The binder, an antibody Fv, covered a patch of Arabidopsis thaliana glutaredoxin-C1 made up of a tyrosine-bearing loop, the helix that follows it and a second helix alongside. Nothing was tested at the bench, so every structure and binding outcome here is a model's prediction.

Target sequence: MGSMFSGNRMSKEEMEVVVNKAKEIVSAYPVVVFSKTYCGYCQRVKQLLTQLGATFKVLELDEMSDGGEIQSALSEWTGQTTVPNVFIKGNHIGGCDRVMETNKQGKLVPLLTEAGAIADNSSQL

Starting design: VH: EVQLLESGGGLVQPGGSLRLSCAASGIDLSGPSVMYWVRQAPGKGLEWIGSIDNIIGDTTYYADSAKGRFTISRDNSKNTLYLQMNSLRAEDTAVYYCARDSSDDEPVLALWGQGTLVTVSS VL: DIQMTQSPSSLSASVGDRVTITCQASESIKHRLVAWYQQKPGKAPKLLIYRADNLESGVPSRFSGSGSGTDFTLTISSLQPEDFATYYCQQNGDLLDIVLTFGGGTKVEIK

Modelled complex:
Amino acid sequence: MGSMFSGNRMSKEEMEVVVNKAKEIVSAYPVVVFSKTYCGYCQRVKQLLTQLGATFKVLELDEMSDGGEIQSALSEWTGQTTVPNVFIKGNHIGGCDRVMETNKQGKLVPLLTEAGAIADNSSQL
Amino acid sequence: EVQLLESGGGLVQPGGSLRLSCAASGIDLSGPSVMYWVRQAPGKGLEWIGSIDNIIGDTTYYADSAKGRFTISRDNSKNTLYLQMNSLRAEDTAVYYCARDSSDDEPVLALWGQGTLVTVSS
Amino acid sequence: DIQMTQSPSSLSASVGDRVTITCQASESIKHRLVAWYQQKPGKAPKLLIYRADNLESGVPSRFSGSGSGTDFTLTISSLQPEDFATYYCQQNGDLLDIVLTFGGGTKVEIK
Repeated sequence: MGSMFSGNRMSKEEMEVVVNKAKEIVSAYPVVVFSKTYCGYCQRVKQLLTQLGATFKVLELDEMSDGGEIQSALSEWTGQTTVPNVFIKGNHIGGCDRVMETNKQGKLVPLLTEAGAIADNSSQL
Repeated sequence: EVQLLESGGGLVQPGGSLRLSCAASGIDLSGPSVMYWVRQAPGKGLEWIGSIDNIIGDTTYYADSAKGRFTISRDNSKNTLYLQMNSLRAEDTAVYYCARDSSDDEPVLALWGQGTLVTVSS
Repeated sequence: DIQMTQSPSSLSASVGDRVTITCQASESIKHRLVAWYQQKPGKAPKLLIYRADNLESGVPSRFSGSGSGTDFTLTISSLQPEDFATYYCQQNGDLLDIVLTFGGGTKVEIK
């Protein structure tokens, strides 16, 4: 007899509900970062996005009553079990390693700009 | 098997210089991580010396005892962390450890090397 | 800098005793980012507890941590002969401004 508050494994039906919730969250914002407040790698990703001038939505899973269920759903949906877990324009980018690699390749700023998370610098003065 | 191995310790005169190496095996230092140098003088406690944050272009942090004299760097092609120590003093005599944070987003010194002894003696 | 005052500096106890070691921070520790390490003579430190009360994988369950704010404890519920070691607490400063401080250590001697 499982409970959604005990940390027991969710049923398939419960998992589908939470996966759909996660999909709705990532579709509602140009950039979503699933995070935990005590996670240093999460802070580094947020710092990078801030330094690049991006706006982004953060969900601190450790402060949410259903944070563990959401993390399990993200794992089921994307295969990524860890935070930070980053989405841009609804697309799964990945964790800290993948975000940093995308940035090193020069691809992160274009993705953020296309998503509308960064103002087009050519539009300034 | 994941390991950190320090080398380059030895005897040096006051005012001298020494470069310590921390070679990593079984892990890739080019990925996001925080690396640490910690020292322990004979019979004394642990003292943090400095850190290097490899997440957004190498950012370094130093204890007051090391500022201006010690430099942390890394060479990803050699999978190695360095501690350059200049203007050495007798009180820098210690075993020097390198350490790495947890790969699972916990900001702790989860992996330690065996240490290398530096003796500063006139 | 946050100072970590660790006490006692040494203690002697018998096998089976409950041992408690404390660290007091000079200011409140955000996110309970306090870790505990065990160091045996001639060896590197070994992580026991992270984020105040989380047991590292492979560490015996007789070790536990607690605390928040400025006061943190490490407890060994039933001391074993292999627990002869020196124990250190450590605060892990701001997540973005990494400045660490260790406590002075507690040497545990088995009677």

Numbering runs sequentially along each chain. Binder residues are marked heavy or light, and the others belong to the target.

At the start, light H31, R51 and L95 and heavy E106 surrounded Y38, while heavy D101 hydrogen-bonded to Y41. Heavy D53 formed a salt bridge with R44, and heavy I55 and I56 lay against M100.

The first step combined heavy P32Y, heavy E106I and light L96Q, and the variant was predicted to be a much weaker binder than the starting design. Heavy P32 had rested on C96 and D97, heavy E106 on Y38, and light L96 on Q43 and R44. The variant could not be placed reliably, so no single replacement could be blamed.

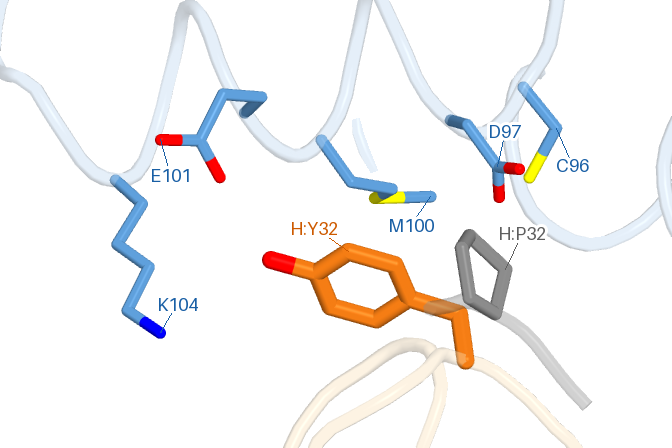
Heavy P32Y near C96, D97 and M100, with the old side chain gray, the new one orange and target residues blue. The close-ups each come from a single predicted structure, whose polar contacts are dashed; the text follows the consensus of the predictions, so the two can differ.

For heavy E106I alone, the model returned improved binding, and this became the best design so far. The CDR-H3 glutamate had leaned on Y38, whereas isoleucine settled against G40, Y41 and R44, and heavy D105 let go of C39. A nonpolar side chain plausibly suited the tyrosine ring and the exposed backbone at glycine. The earlier loss therefore probably involved one or both of the other replacements.

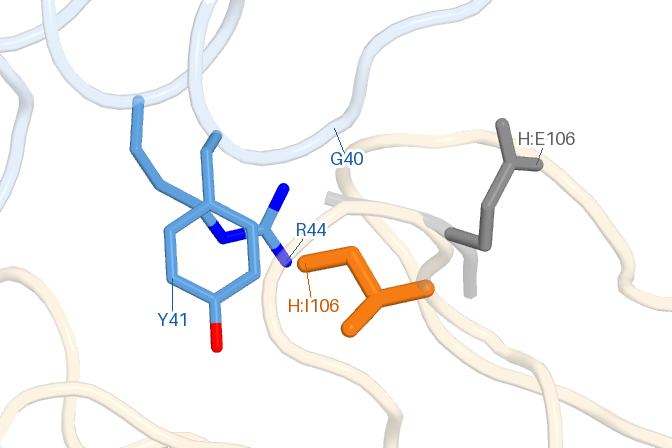
Heavy E106I with G40, Y41 and R44, the old binder laid onto the new pose.

With heavy D101N, heavy D104G and light H31R, the design performed far worse in the prediction than the best so far. Heavy D101 had hydrogen-bonded to Y41, light H31 had sat against T37 and Y38, and heavy D104 had only grazed T82. No dependable complex emerged. A weaker hydrogen-bond acceptor or an oversized arginine might explain that, but the effects were inseparable.

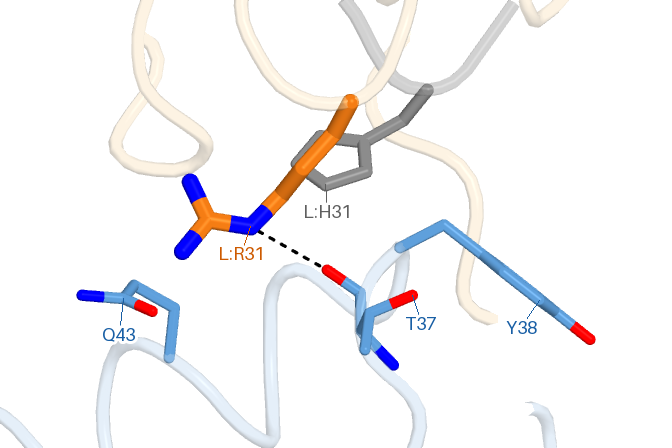
Light H31R beside T37, Y38 and Q43.

Heavy D53F, heavy S102I and light L95N together appeared strongly unfavorable to modelled binding. Phenylalanine could not keep the salt bridge from heavy D53 to R44, and asparagine put a polar group where light L95 had covered Y38, C39, G40 and Q43. Heavy S102 had hardly reached Y41. The first two were the likelier culprits, though the variant's position was too uncertain to inspect.

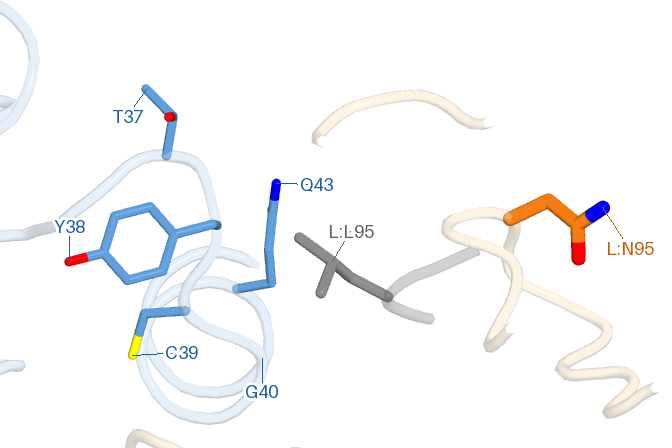
Light L95N near Y38, C39, G40 and Q43, laid onto the earlier design's pose.

Under heavy S103G and P107F, predicted binding was much better, and both were carried forward. Heavy position 103 only brushed Y41 before and after, and the new phenylalanine just reached G40 where proline had made no lasting contact. Heavy I55 regained M100, while heavy D101 and light L95 each lost some packing. These small shifts did not explain so large a gain. Adding a glycine and removing a proline may have let CDR-H3 take a more suitable shape.

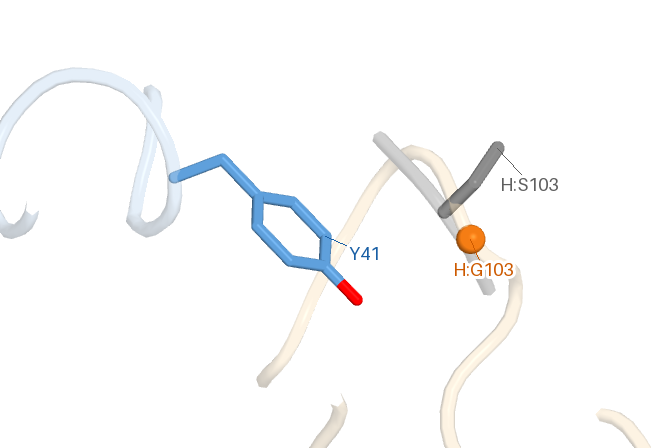
Heavy S103G next to Y41.

Computed binding by the heavy I55N variant trailed far behind the best design so far. This CDR-H2 isoleucine had nestled among Y41, R44 and M100, and with asparagine the model found no convincing arrangement. Since it was a lone replacement of similar size, the natural inference was that this spot needed a hydrophobic side chain.

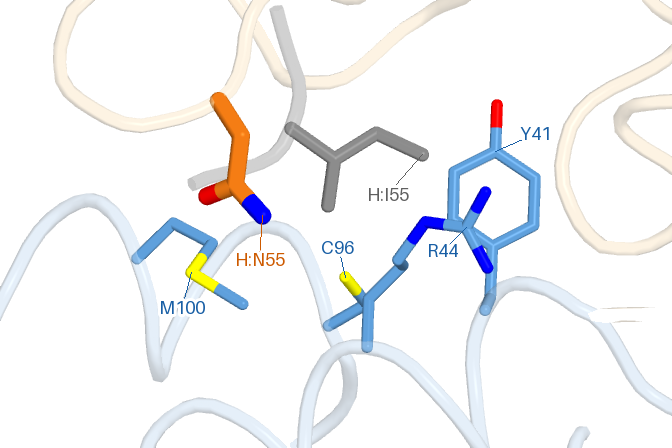
Heavy I55N among Y41, R44, C96 and M100, laid onto the earlier design's pose.

The variant with heavy G103K and light I98W was a weaker predicted binder. Lysine skimmed Y41 and D97 without forming a salt bridge, and tryptophan touched R44 as lightly as isoleucine had. Meanwhile light L95 and L96 both lost their backbone hydrogen bonds to R44, so the added bulk may have displaced CDR-L3.

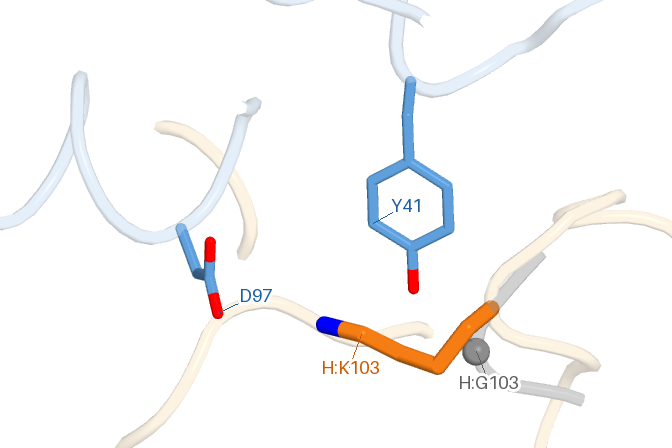
Heavy G103K near Y41 and D97.

The model reported impaired binding for heavy I56M with heavy D104E. Methionine met the same residues as isoleucine (R44, Q47, L48 and M100), and glutamate added only a glancing touch on T82 to that on Y41. The contacts did not account for the drop, though both new side chains were more flexible and perhaps costlier to hold still.

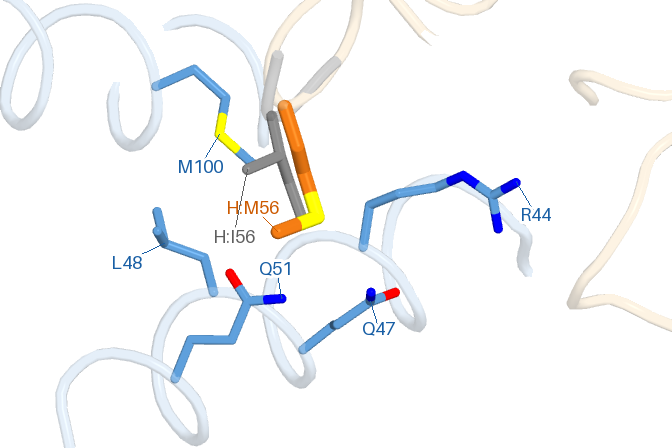
Heavy I56M with R44, Q47, L48 and M100.

Light H31N with light R51D was predicted to perform far worse than the best design so far. Histidine in CDR-L1 had lain against T37 and Y38, and arginine in CDR-L2 against Y38. Asparagine scarcely reached T37, and aspartate made no consistent contact. Both histidine and arginine offer flat surfaces to an aromatic ring, and losing both holds on Y38 was the likely cost.

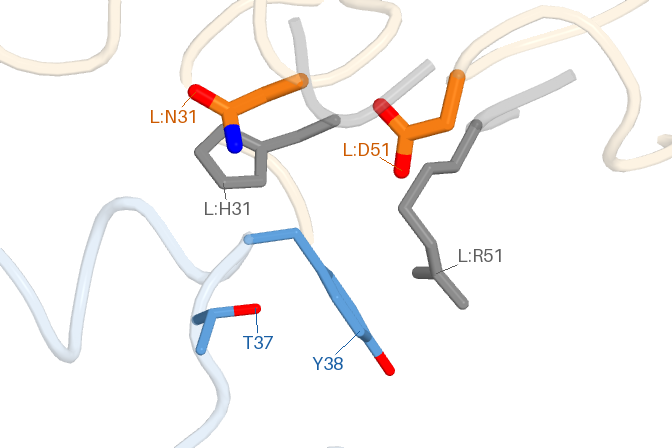
Light H31N and R51D beside T37 and Y38.

Light R51I plus light L95A seemed unfavorable to computed binding. Isoleucine still met Y38, but alanine no longer reached it, keeping only Q43 and the backbone bond to R44. Heavy I106 moved from G40 and Y41 over to Y38. Heavy D101 gained packing on Y41 and heavy D105 a backbone bond to G40, which apparently did not make up for the changes around Y38.

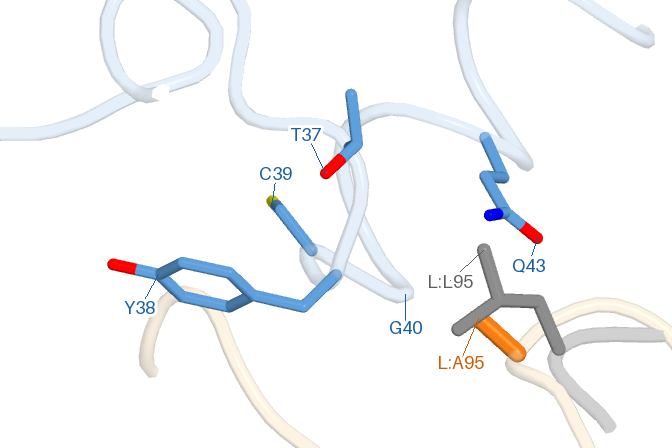
Light L95A near T37, Y38, G40 and Q43.

Under heavy G31R, predicted binding was essentially unaffected, and the replacement was not kept at this step. Glycine in CDR-H1 had made no regular contact, while arginine formed a salt bridge with D97. Ion pairs at the edge of an interface often gain little because water competes for both charges, which may have applied here.

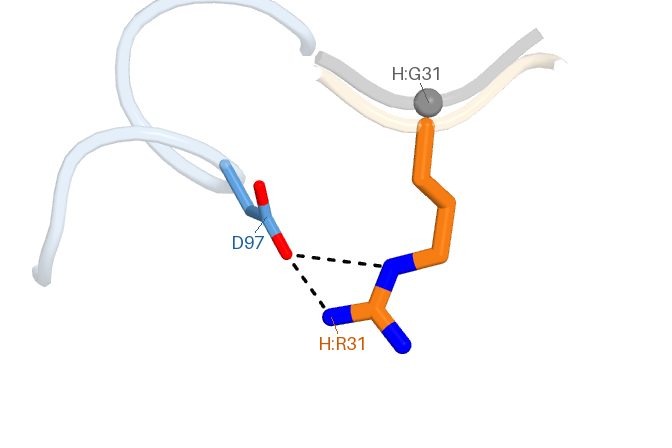
Heavy G31R and D97.

Modelled binding by the heavy L109P variant resembled that of the best design so far, which stayed in place. Neither residue engaged the target, but CDR-H3 rearranged. Heavy I106 left G40 and Y41, heavy D101 closed onto Y41, and heavy D105 met C39 and formed a backbone bond with G40. The gains and losses apparently cancelled.

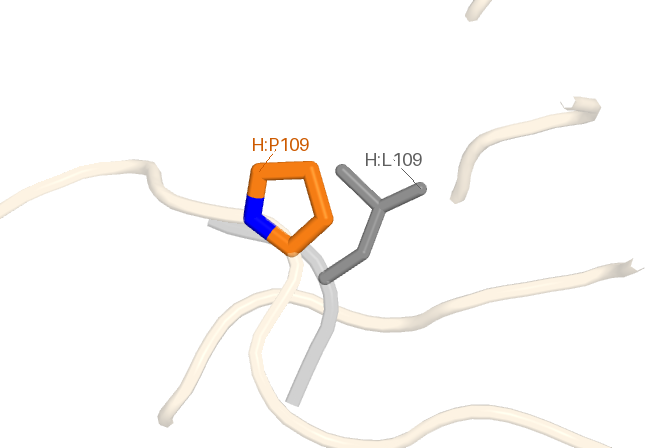
Heavy L109P, with no target residue close enough to be drawn.

The heavy P32L variant came out as a weaker predicted binder. Proline had rested on D97 and M100. Leucine kept both and added C96, but heavy I55 lost M100. The larger side chain may have crowded its neighbour, or the loop may have missed proline's rigidity. Either reading would also fit the earlier variant with tyrosine here.

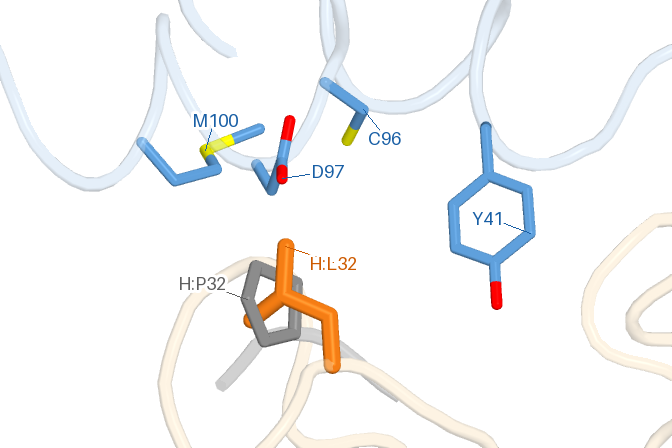
Heavy P32L with Y41, C96, D97 and M100.

For light L96V, the model showed practically unaltered binding, and leucine stayed. Valine gave up the packing on Q43 but kept the backbone hydrogen bond to R44, and heavy I106 picked up contact with R44. The main chain seemed to matter more than the side chain here.

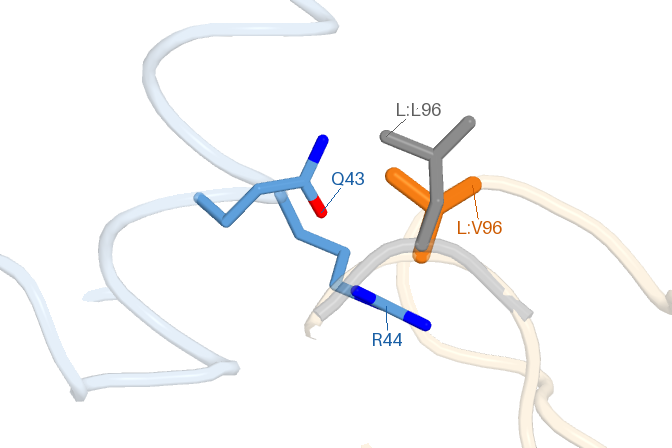
Light L96V beside Q43 and R44.

Heavy D53Y with light H31L fared far worse in the prediction than the best design so far. The pair removed the acidic partner of R44 and the histidine lying on T37 and Y38, and the model could not settle on a complex. Both positions had now featured repeatedly in large losses, though neither had been changed alone.

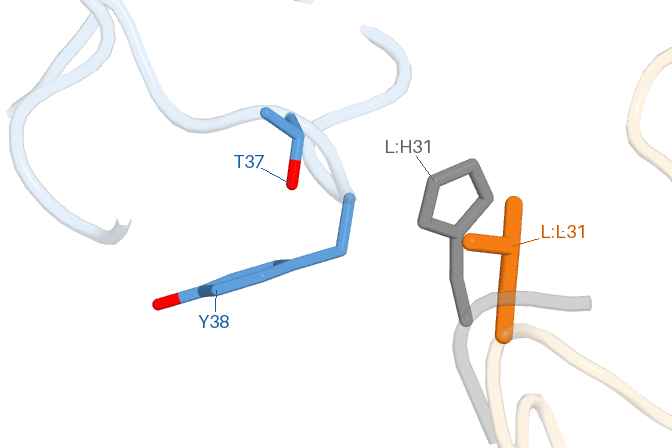
Light H31L near T37 and Y38, laid onto the earlier design's pose.

Heavy G31R, D53E and G57E together appeared favorable to predicted binding, and all three were kept. Arginine again paired with D97, heavy E53 preserved the salt bridge to R44, and heavy E57, like the glycine before it, made no persistent contact. Since heavy G31R alone had been neutral, the gain probably needed at least one of the glutamates. Longer reach toward R44 or extra negative charge nearby were both possible reasons.

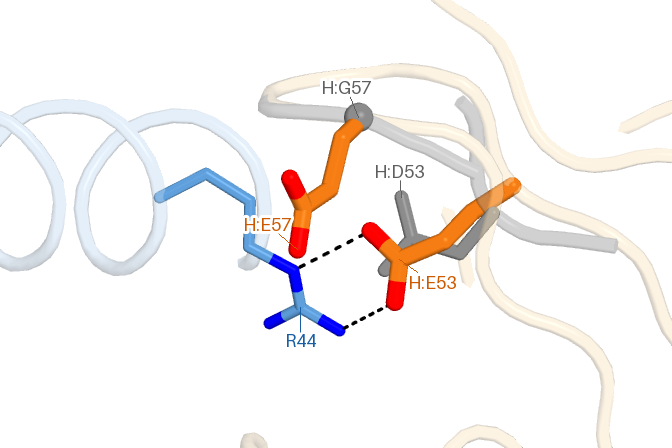
Heavy D53E and G57E near R44.

Under heavy I106N, light L33D and light L96R, computed binding was about the same, so the best design so far stood. Asparagine gave up G40 and Y41 and merely grazed Y38, but heavy F107 moved onto Y41 and R44 and light L95 onto G40, probably compensating. Light D33 lost a faint touch on Y38, and light R96 left Q43 while retaining the backbone bond to R44.

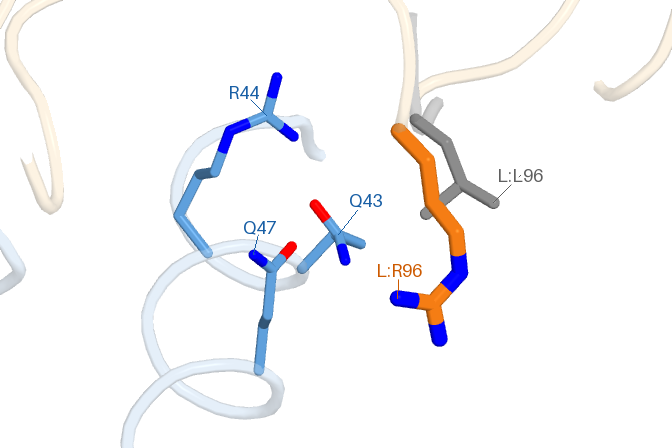
Light L96R with Q43, R44 and Q47.

The best design overall carried heavy G31R, D53E, G57E, S103G, E106I and P107F, with the light chain unchanged. It was predicted to bind far better than the start, through a confidently modelled interface.

Final design: VH: EVQLLESGGGLVQPGGSLRLSCAASGIDLSRPSVMYWVRQAPGKGLEWIGSIENIIEDTTYYADSAKGRFTISRDNSKNTLYLQMNSLRAEDTAVYYCARDSGDDIFVLALWGQGTLVTVSS VL: DIQMTQSPSSLSASVGDRVTITCQASESIKHRLVAWYQQKPGKAPKLLIYRADNLESGVPSRFSGSGSGTDFTLTISSLQPEDFATYYCQQNGDLLDIVLTFGGGTKVEIK

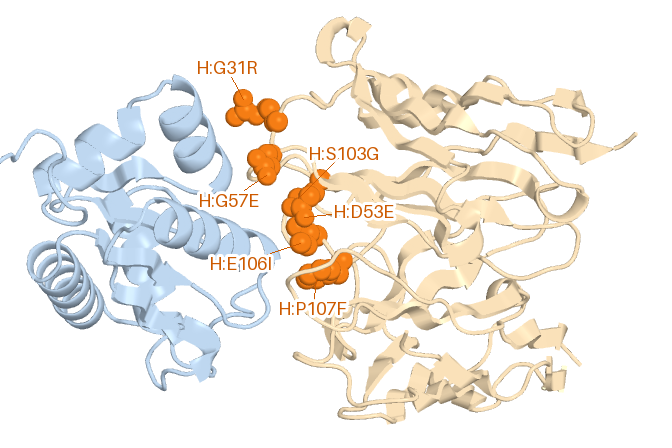
The whole final complex, with the target pale blue, the binder pale orange and side chains that differ from the start as orange spheres.

For this target, the predictions favored hydrophobic cover over Y41, M100 and the stalk of R44, above all from heavy I55, supported by heavy I56, compact heavy P32 and a nonpolar CDR-H3 residue such as heavy I106 or F107. They also favored an acid at heavy 53 and the backbone of light 95 and 96 for R44, heavy D101 for the Y41 hydroxyl, and light H31, R51 and L95 around Y38. Much of that evidence came from combined replacements.

The modelled results argued against a polar residue at heavy 55, aromatics at heavy 53, more bulk at heavy 32 and shorter side chains around Y38. Light 96 tolerated valine and arginine, heavy 103 and 107 did best as glycine and phenylalanine together, and a salt bridge to D97 was not enough on its own to improve predicted binding.